# Nanobody design against a Dabb family protein

The target was a bacterial Dabb family protein: MAIRHVFLWNVTPDADPVFVLNRLNELPDTIPGALSWTSGAHQGEEGNSGALWQYALVADYPSMEALEAYSDHPFHQQVVEELLPFFADRAVCDFALGEAEASN

The starting nanobody, numbered sequentially along its chain: QVQLVESGGGSVQAGGSLRLSCAASGSASWVDLYGWFRQAPGKEREGVAALATGSGSTYYADSVKGRFTVSLDNAKNTVYLQMNSLKPEDTALYYCAARFMPVSIKLEPSKYFYWGQGTQVTVSA

In silico complex, binder last:
């Protein structure tokens, strides 16, 4: 069953947000398995009940096992450790897609 | 980077209790999963308990369910293992471990990135 991985983040005031976004977008170039990968900056004025989320990426994987392989990849660990000082906050929501989306 | 320091180990008679502590420092506020592991002499390191910091979800090895409780004090970045009804079989070196960004709760040692040096627990019959 395909999984949609949603990752939201804010950067610290002194961080270069373009560097952070570009570095995260290198993940699918090195780590195989994503069916799709889309990212960008928040548009508009609506926020959640707390702080606004400044950036998002959305990536689809063919299974939870594929998403786990991505998360466990050494390059994923490297990028996460490099970027931690620049994150002010982050959130994740992973959810199952229907069977039709898993049948490429 | 995360540094982990365990404490609270010691000797106790069977049926007794101990509370282990694991103080996290460095990038500790970003830890998403803490795990407790143990290794008895001549055995492989095995998972005991895990706690996801975001949801508060916990998971326990079958051998410790109902006897051990993992908990977190976010203000102190300190994770605890309350061990009750201890048995001689619980004698081991106990390790705290941590990881960022897990997909699921895991008790496999290979899935954790940061490790403490361990604290000894000895349970006499």
């Amino acid at each position: 069953m395909a999984i949609r991985h949603v990752f939201l983040w804010n950067v610290t005031p002194d961080a270069d947000p373009v560097f952070v976004l570009n570095r995260l977008n290198e993940l699918p170039d090195t780590i195989p398995g994503a069916l799709s990968w889309t990212s960008g900056a928040h548009q508009g004025e609506e926020g959640n009940s707390g702080a606004l989320w400044q950036y998002a990426l959305v990536a689809d994987y063919p299974s939870m096992e594929a998403l786990e392989a991505y998360s466990d990849h050494p390059f994923h660990q490297q990028v996460v450790e490099e970027l931690l000082p620049f994150f002010a906050d982050r959130a994740v929501c992973d959810f199952a897609l229907g069977e039709a989306e898993a049948s490429n | 980077q995360v540094q982990l320091v365990e404490s609270g180990g010691g000797s106790v008679q069977a049926g007794g209790s101990l509370r282990l502590s694991c103080a996290a420092s460095g990038s500790a506020s970003w830890v998403d999963l803490y795990g407790w592991f143990r290794q008895a002499p001549g055995k492989e390191r095995e998972g005991v308990a895990a706690l996801a910091t975001g949801s508060g979800s916990t998971y326990y090895a079958d051998s410790v369910k109902g006897r051990f409780t993992v908990s977190l004090d976010n203000a102190k970045n300190t994770v605890y293992l309350q061990m009750n009804s201890l048995k001689p079989e619980d004698t081991a070196l106990y390790y705290c471990a941590a990881r960022f960004m897990p997909v699921s709760i895991k008790l496999e040692p290979s899935k954790y990135f940061y490790w403490g040096q361990g604290t000894q627990v000895t349970v006499s019959a």

Nothing here was measured, and every structure and outcome is a computed prediction.

Round 1. The Ser104→Asp variant, altered in the binder's CDR3 loop, was predicted to be a far weaker binder than the template, meaning the best design so far. Ser104 had made a hydrogen bond to Glu68 on a target helix. Aspartate gave no reliable model of the complex, probably because it put one negative charge beside another. The starting design remained the template.

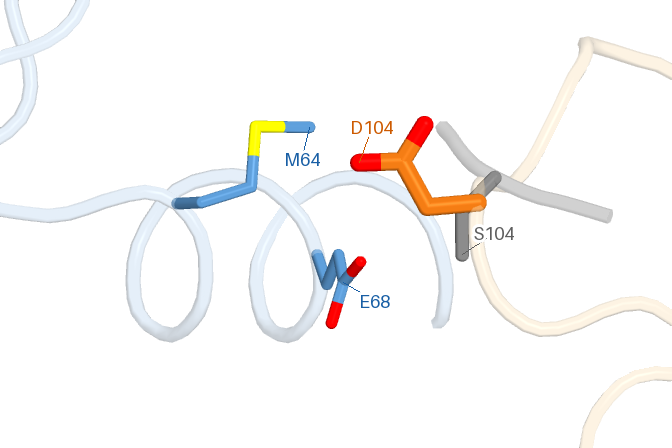
Ser104→Asp near target Met64 and Glu68, with the old side chain in gray, the new one in orange and target residues in blue. Dashes in these pictures mark polar contacts in a single prediction; the description keeps to bonds found in a majority of the models.

Round 2. With Lys111→Ile in CDR3, the complex was expected to form about as readily. The lysine had both rested against the target's Asp72 and formed a salt bridge with it. Isoleucine kept only the packing, while binder Val103 gained contact with target Ser71. The charge here seemed dispensable, but with no clear gain, Lys111 stayed.

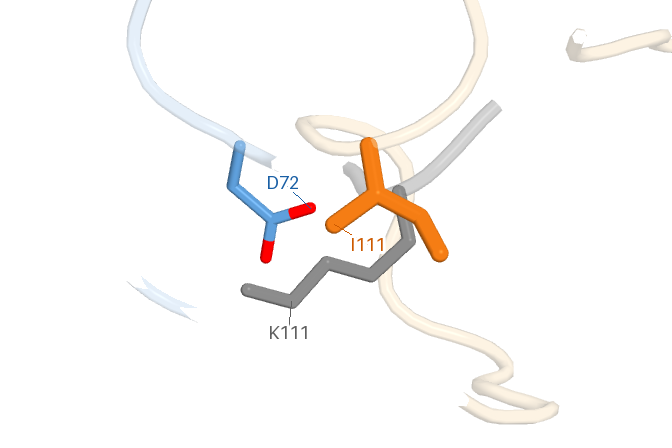
Lys111→Ile beside target Asp72.

Round 3. The Met101→Phe variant, also in CDR3, was expected to bind more tightly than the template. Methionine had nestled against the target's Phe7, His76 and Val80, with a backbone hydrogen bond to Ser71. Phenylalanine kept all of this and also reached Arg90. Its broad, rigid ring probably filled this largely hydrophobic site between helix and strands more fully. The variant became the template.

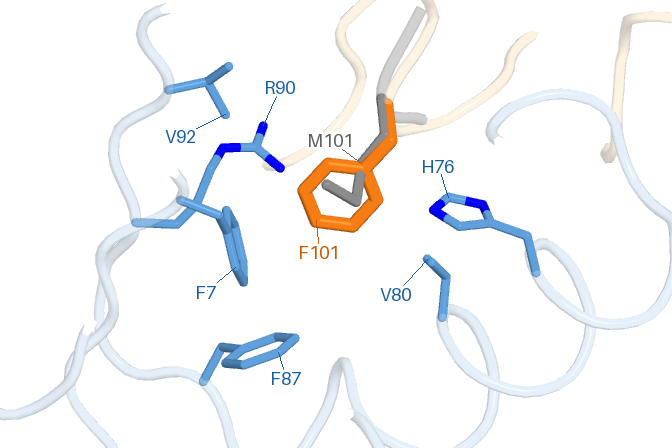
Met101→Phe among target Phe7, His76, Val80, Phe87, Arg90 and Val92.

Round 4. In the Tyr114→His variant, changed at the end of CDR3, the binder's predicted hold was stronger. Both side chains made a hydrogen bond to the target's Glu81, but histidine also lay against it. Binder Phe100 shifted its contact from target Val80 to Glu81, and Phe101 gained Leu84. The smaller ring may have let the loop settle more comfortably on the helix. His114 was carried forward.

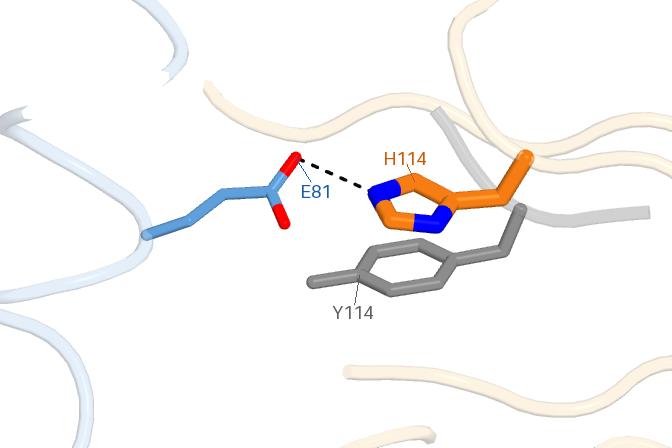
Tyr114→His beside target Glu81.

Round 5. With Arg99→Lys applied in CDR3, predicted binding was sharply reduced. In the template, arginine formed a salt bridge with the target's Asp72 and hydrogen bonds to Ser71, including its backbone. Lysine kept only the salt bridge. Positive charge alone was apparently not enough, and arginine's branched tip can serve more partners at once. Arg99 stayed.

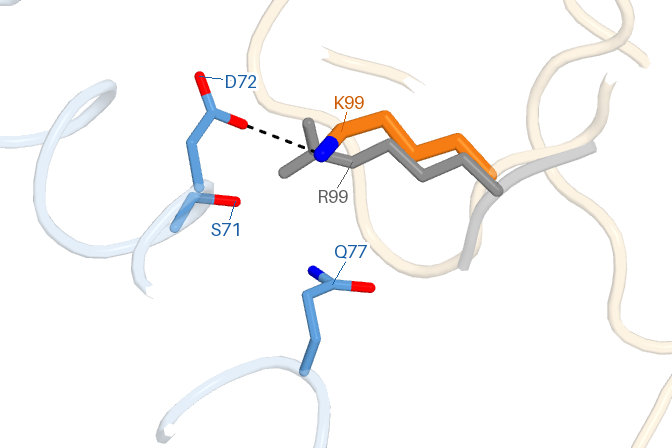
Arg99→Lys near target Ser71, Asp72 and Gln77.

Round 6. The Phe101→Leu variant was modelled as a far weaker binder. Leucine preserved the backbone hydrogen bond to target Ser71 and the contacts with Val80 and Arg90, but lost Phe7 and Leu84. Touching His76, and a regained contact between binder Phe100 and Val80, did not compensate. Leucine was probably too short to span the site, and the template kept Phe101.

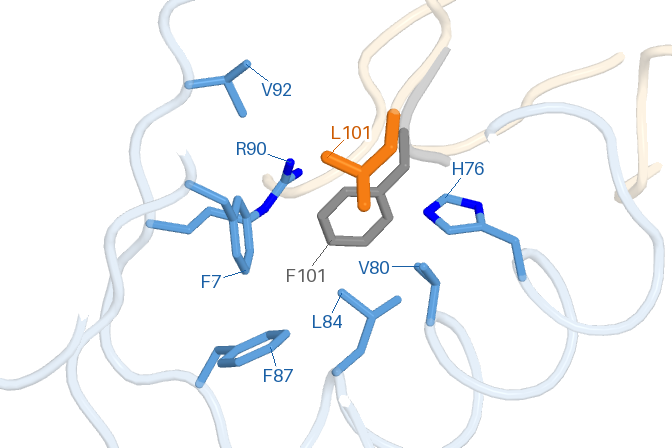
Phe101→Leu among target Phe7, His76, Val80, Leu84, Phe87, Arg90 and Val92.

Round 7. After Asp32→Asn in CDR1, the complex was predicted to form less readily. The aspartate's salt bridge with Arg90, on a target strand, became a neutral hydrogen bond. Because the two side chains have almost the same shape, the lost charge was the likely cause. The substitution was dropped.

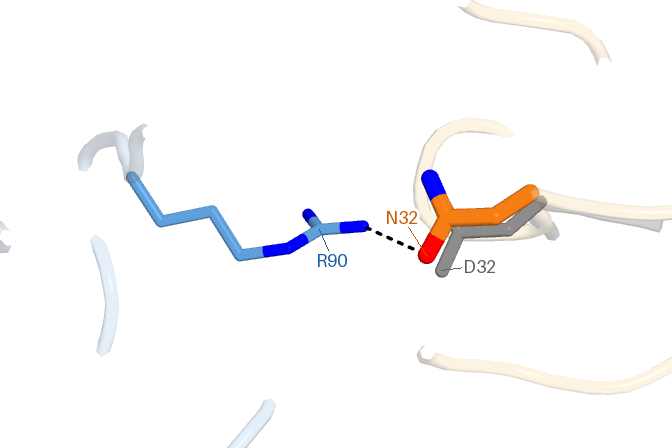
Asp32→Asn beside target Arg90.

Round 8. The Asp32→Ala variant was expected to bind far more weakly than the template. Alanine offers the target's Arg90 neither a charge nor a side-chain hydrogen bond, and no trustworthy binding arrangement emerged. Together with round 7, this suggested that a salt bridge served best and a hydrogen bond was a partial replacement. Asp32 stayed.

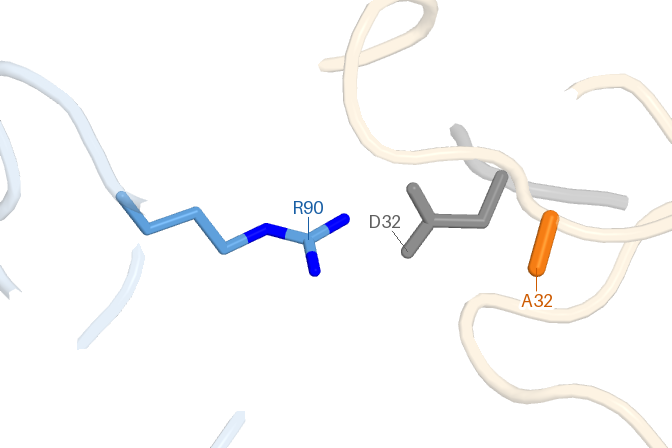
Asp32→Ala beside target Arg90.

Round 9. In the Arg99→Thr variant, the computed hold on the target was much weaker. Threonine is short and uncharged, so it probably could not reproduce arginine's links to target Ser71 and Asp72. The binder could not be placed with confidence, and the template was unchanged.

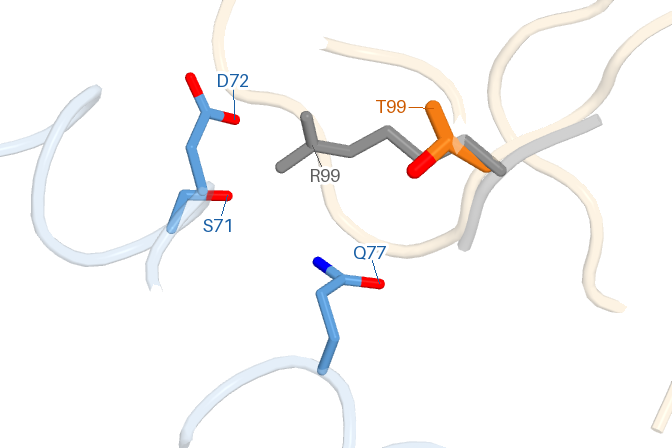
Arg99→Thr near target Ser71, Asp72 and Gln77.

Round 10. With Ala52→Ser applied in CDR2, predicted binding was enhanced. Neither residue made lasting contact with the target, so the contacts did not explain the gain. The added hydroxyl might have steadied the nanobody's own loops, though that is speculation. Ser52 joined Phe101 and His114 in the template.

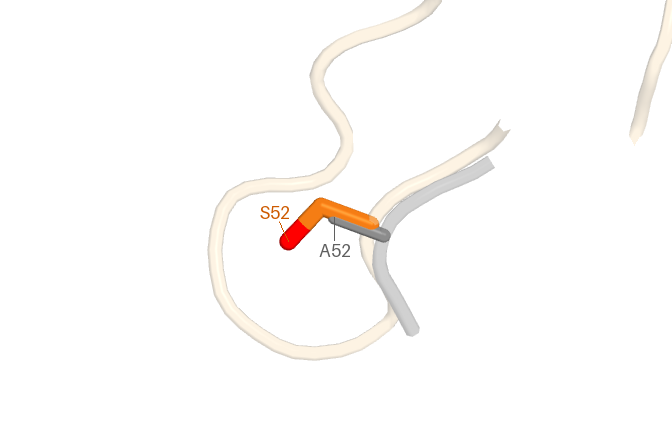
Ala52→Ser, with no target residue close enough to be drawn.

Round 11. The Arg99→Lys variant, now made with Ser52 present, was predicted to be a far weaker binder than the template. As in round 5, lysine kept the salt bridge to target Asp72 and lost the hydrogen bonds to Ser71. The CDR2 change had apparently not eased the need for arginine, which was retained.

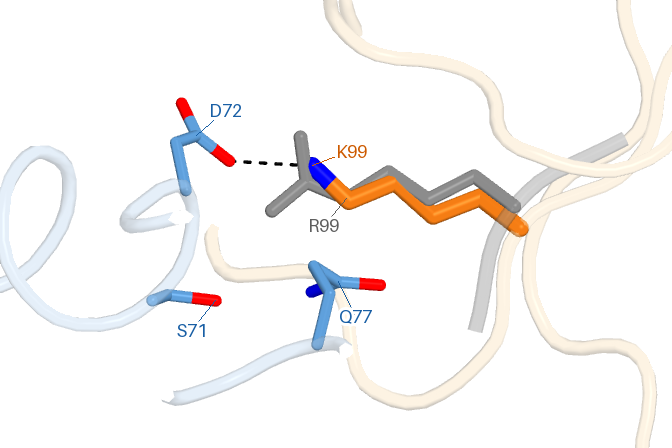
Arg99→Lys near target Ser71, Asp72 and Gln77.

Round 12. With Lys111→Ser, the complex was expected to form less readily. Serine only grazed the target's Asp72, giving up both the salt bridge and the packing. New contacts from binder Phe101 to target Phe87 and from Val103 to Ser71 did not make up the loss. Since uncharged isoleucine had been tolerated, the missing bulk was the likelier problem. Lys111 stayed.

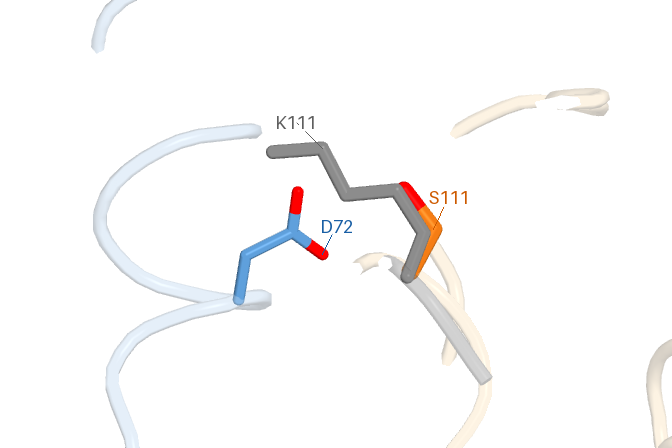
Lys111→Ser beside target Asp72.

Round 13. The His114→Tyr variant, which restored the starting residue, was expected to bind more weakly. The hydrogen bond to target Glu81 survived, but binder Phe100 switched from Glu81 back to Val80. This mirrored round 4 and suggested that histidine helped partly through how Phe100 sat on the helix. His114 was kept.

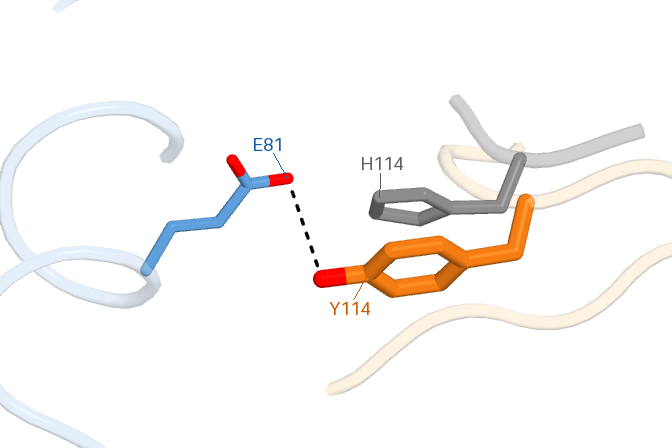
His114→Tyr beside target Glu81.

Round 14. In the Lys106→Val variant, altered in CDR3, the predicted hold was much weaker. The lysine had formed a salt bridge with the target's Glu68, which short, nonpolar valine cannot do, and no convincing complex was obtained. As in round 1, Glu68 appeared to need complementary partners. The substitution was discarded.

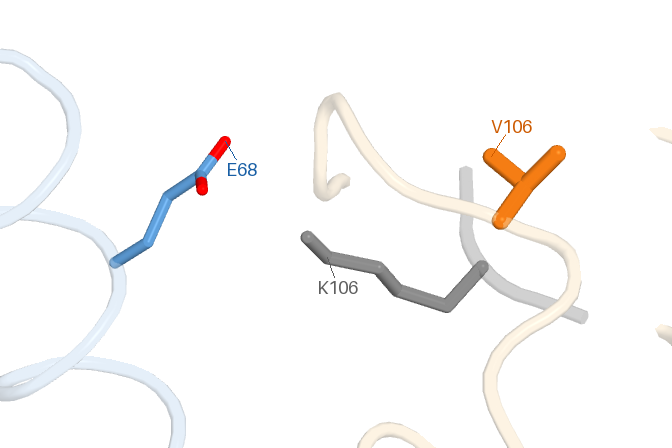
Lys106→Val beside target Glu68.

Round 15. With Phe101→Ile applied, modelled binding was greatly reduced. Phenylalanine had reached the target's Phe7, Val80, Leu84 and Arg90, whereas isoleucine yielded no dependable structure of the complex. Both branched side chains tried here had fared badly, so the site seemed to reward reach and shape beyond hydrophobicity alone. Phe101 remained.

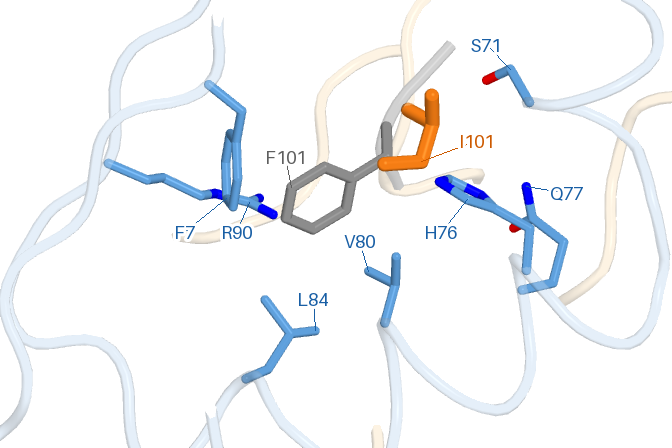
Phe101→Ile among target Phe7, Ser71, His76, Gln77, Val80, Leu84 and Arg90.

Round 16. The Pro102→Ala variant, in CDR3, was essentially no different from the template in predicted binding. Both residues merely brushed the target's Ser71. Binder Phe101 picked up target Phe87 and Val103 picked up Ser71, to no clear benefit. The loop apparently did not depend on proline's rigidity, but the template was left as it was.

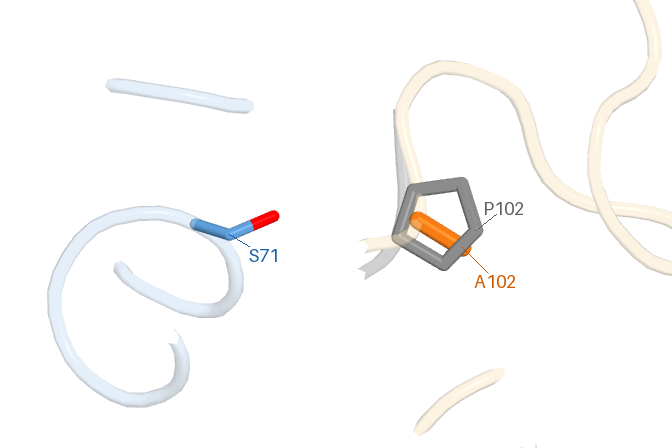
Pro102→Ala beside target Ser71.

Round 17. After Phe113→Tyr in CDR3, the complex was predicted to form about as readily. Either ring lay against the target's Gln77, and the neighboring His114 added packing with Glu81. The new hydroxyl found no hydrogen-bond partner on the target, which may explain why it mattered so little. Phe113 stayed.

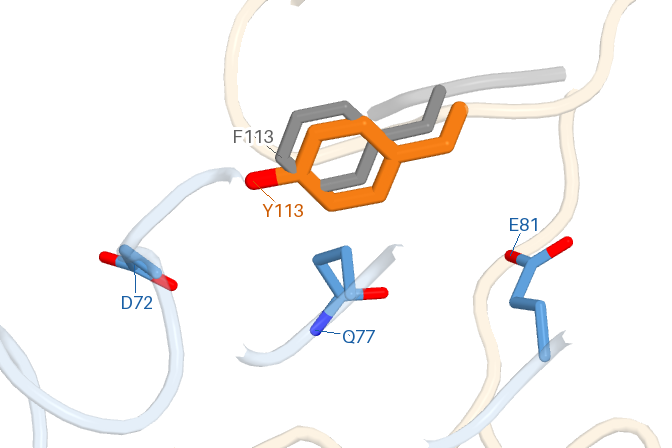
Phe113→Tyr near target Asp72, Gln77 and Glu81.

Round 18. The Arg99→Tyr variant was expected to bind far more weakly than the template. Tyrosine made hydrogen bonds to target Ser71 and Asp72 and leaned on Gln77, but could not form the salt bridge. Elsewhere, binder Trp30 lost its backbone hydrogen bond to Arg90, Phe100 lost Glu81 and Val103 lost Met64. New contacts from binder Gln1, Phe101 and Val103 did not offset this. The missing charge and a disturbed fit probably both contributed, and Arg99 was retained.

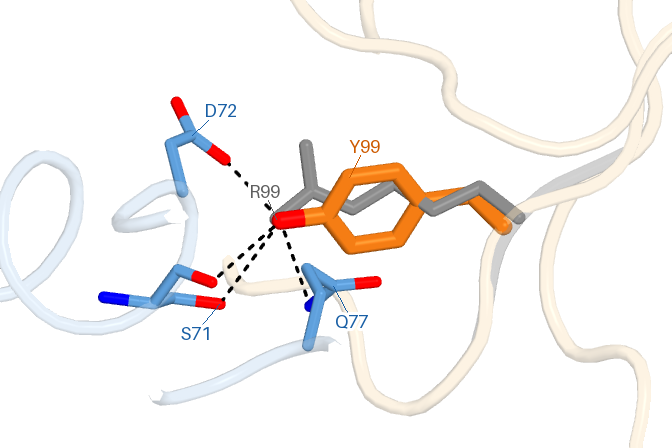
Arg99→Tyr near target Ser71, Asp72 and Gln77.

The best design overall was the template from round 10, carrying Ala52→Ser, Met101→Phe and Tyr114→His. It was predicted to bind far better than the starting nanobody, although its modelled interface was only moderately confident.

Its sequence was: QVQLVESGGGSVQAGGSLRLSCAASGSASWVDLYGWFRQAPGKEREGVAALSTGSGSTYYADSVKGRFTVSLDNAKNTVYLQMNSLKPEDTALYYCAARFFPVSIKLEPSKYFHWGQGTQVTVSA

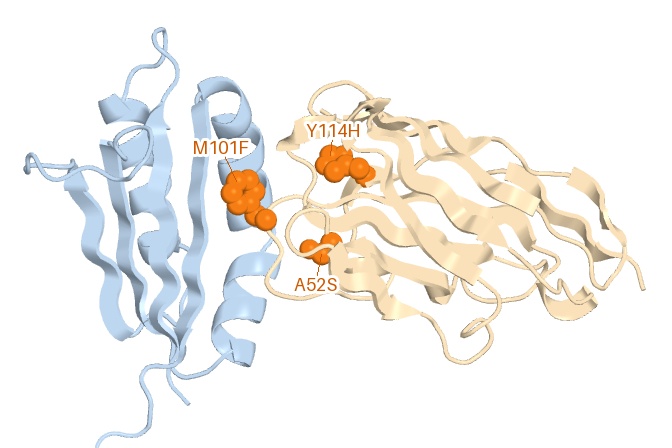
The whole final complex, with the target in pale blue, the binder in pale orange and the side chains that differ from the start as orange spheres.

For this target, the predictions favored a hydrophobic core supported by well-matched charges. Binder position 101 did best with an aromatic ring spanning the target's Phe7, Val80, Leu84 and Arg90. Position 99 called for arginine, the only residue tried that combined hydrogen bonds to Ser71 with a salt bridge to Asp72. The target's Arg90 was best met by aspartate at 32, and its Glu68 by lysine at 106 and serine at 104. Binder Trp30, covering target Leu84 and Phe87 through Arg90, also carried the interface, as did Phe100 and Val103 on the helices, but none was varied.

The models preferred histidine to tyrosine at 114 and, for unclear reasons, serine to alanine at 52. Position 111 seemed to need bulk more than charge, while 102 tolerated alanine and 113 tolerated tyrosine. The predictions argued against placing an acid beside the target's Glu68, removing the binder's charges at 32, 99 or 106, exchanging Arg99 for lysine, or putting leucine or isoleucine at 101.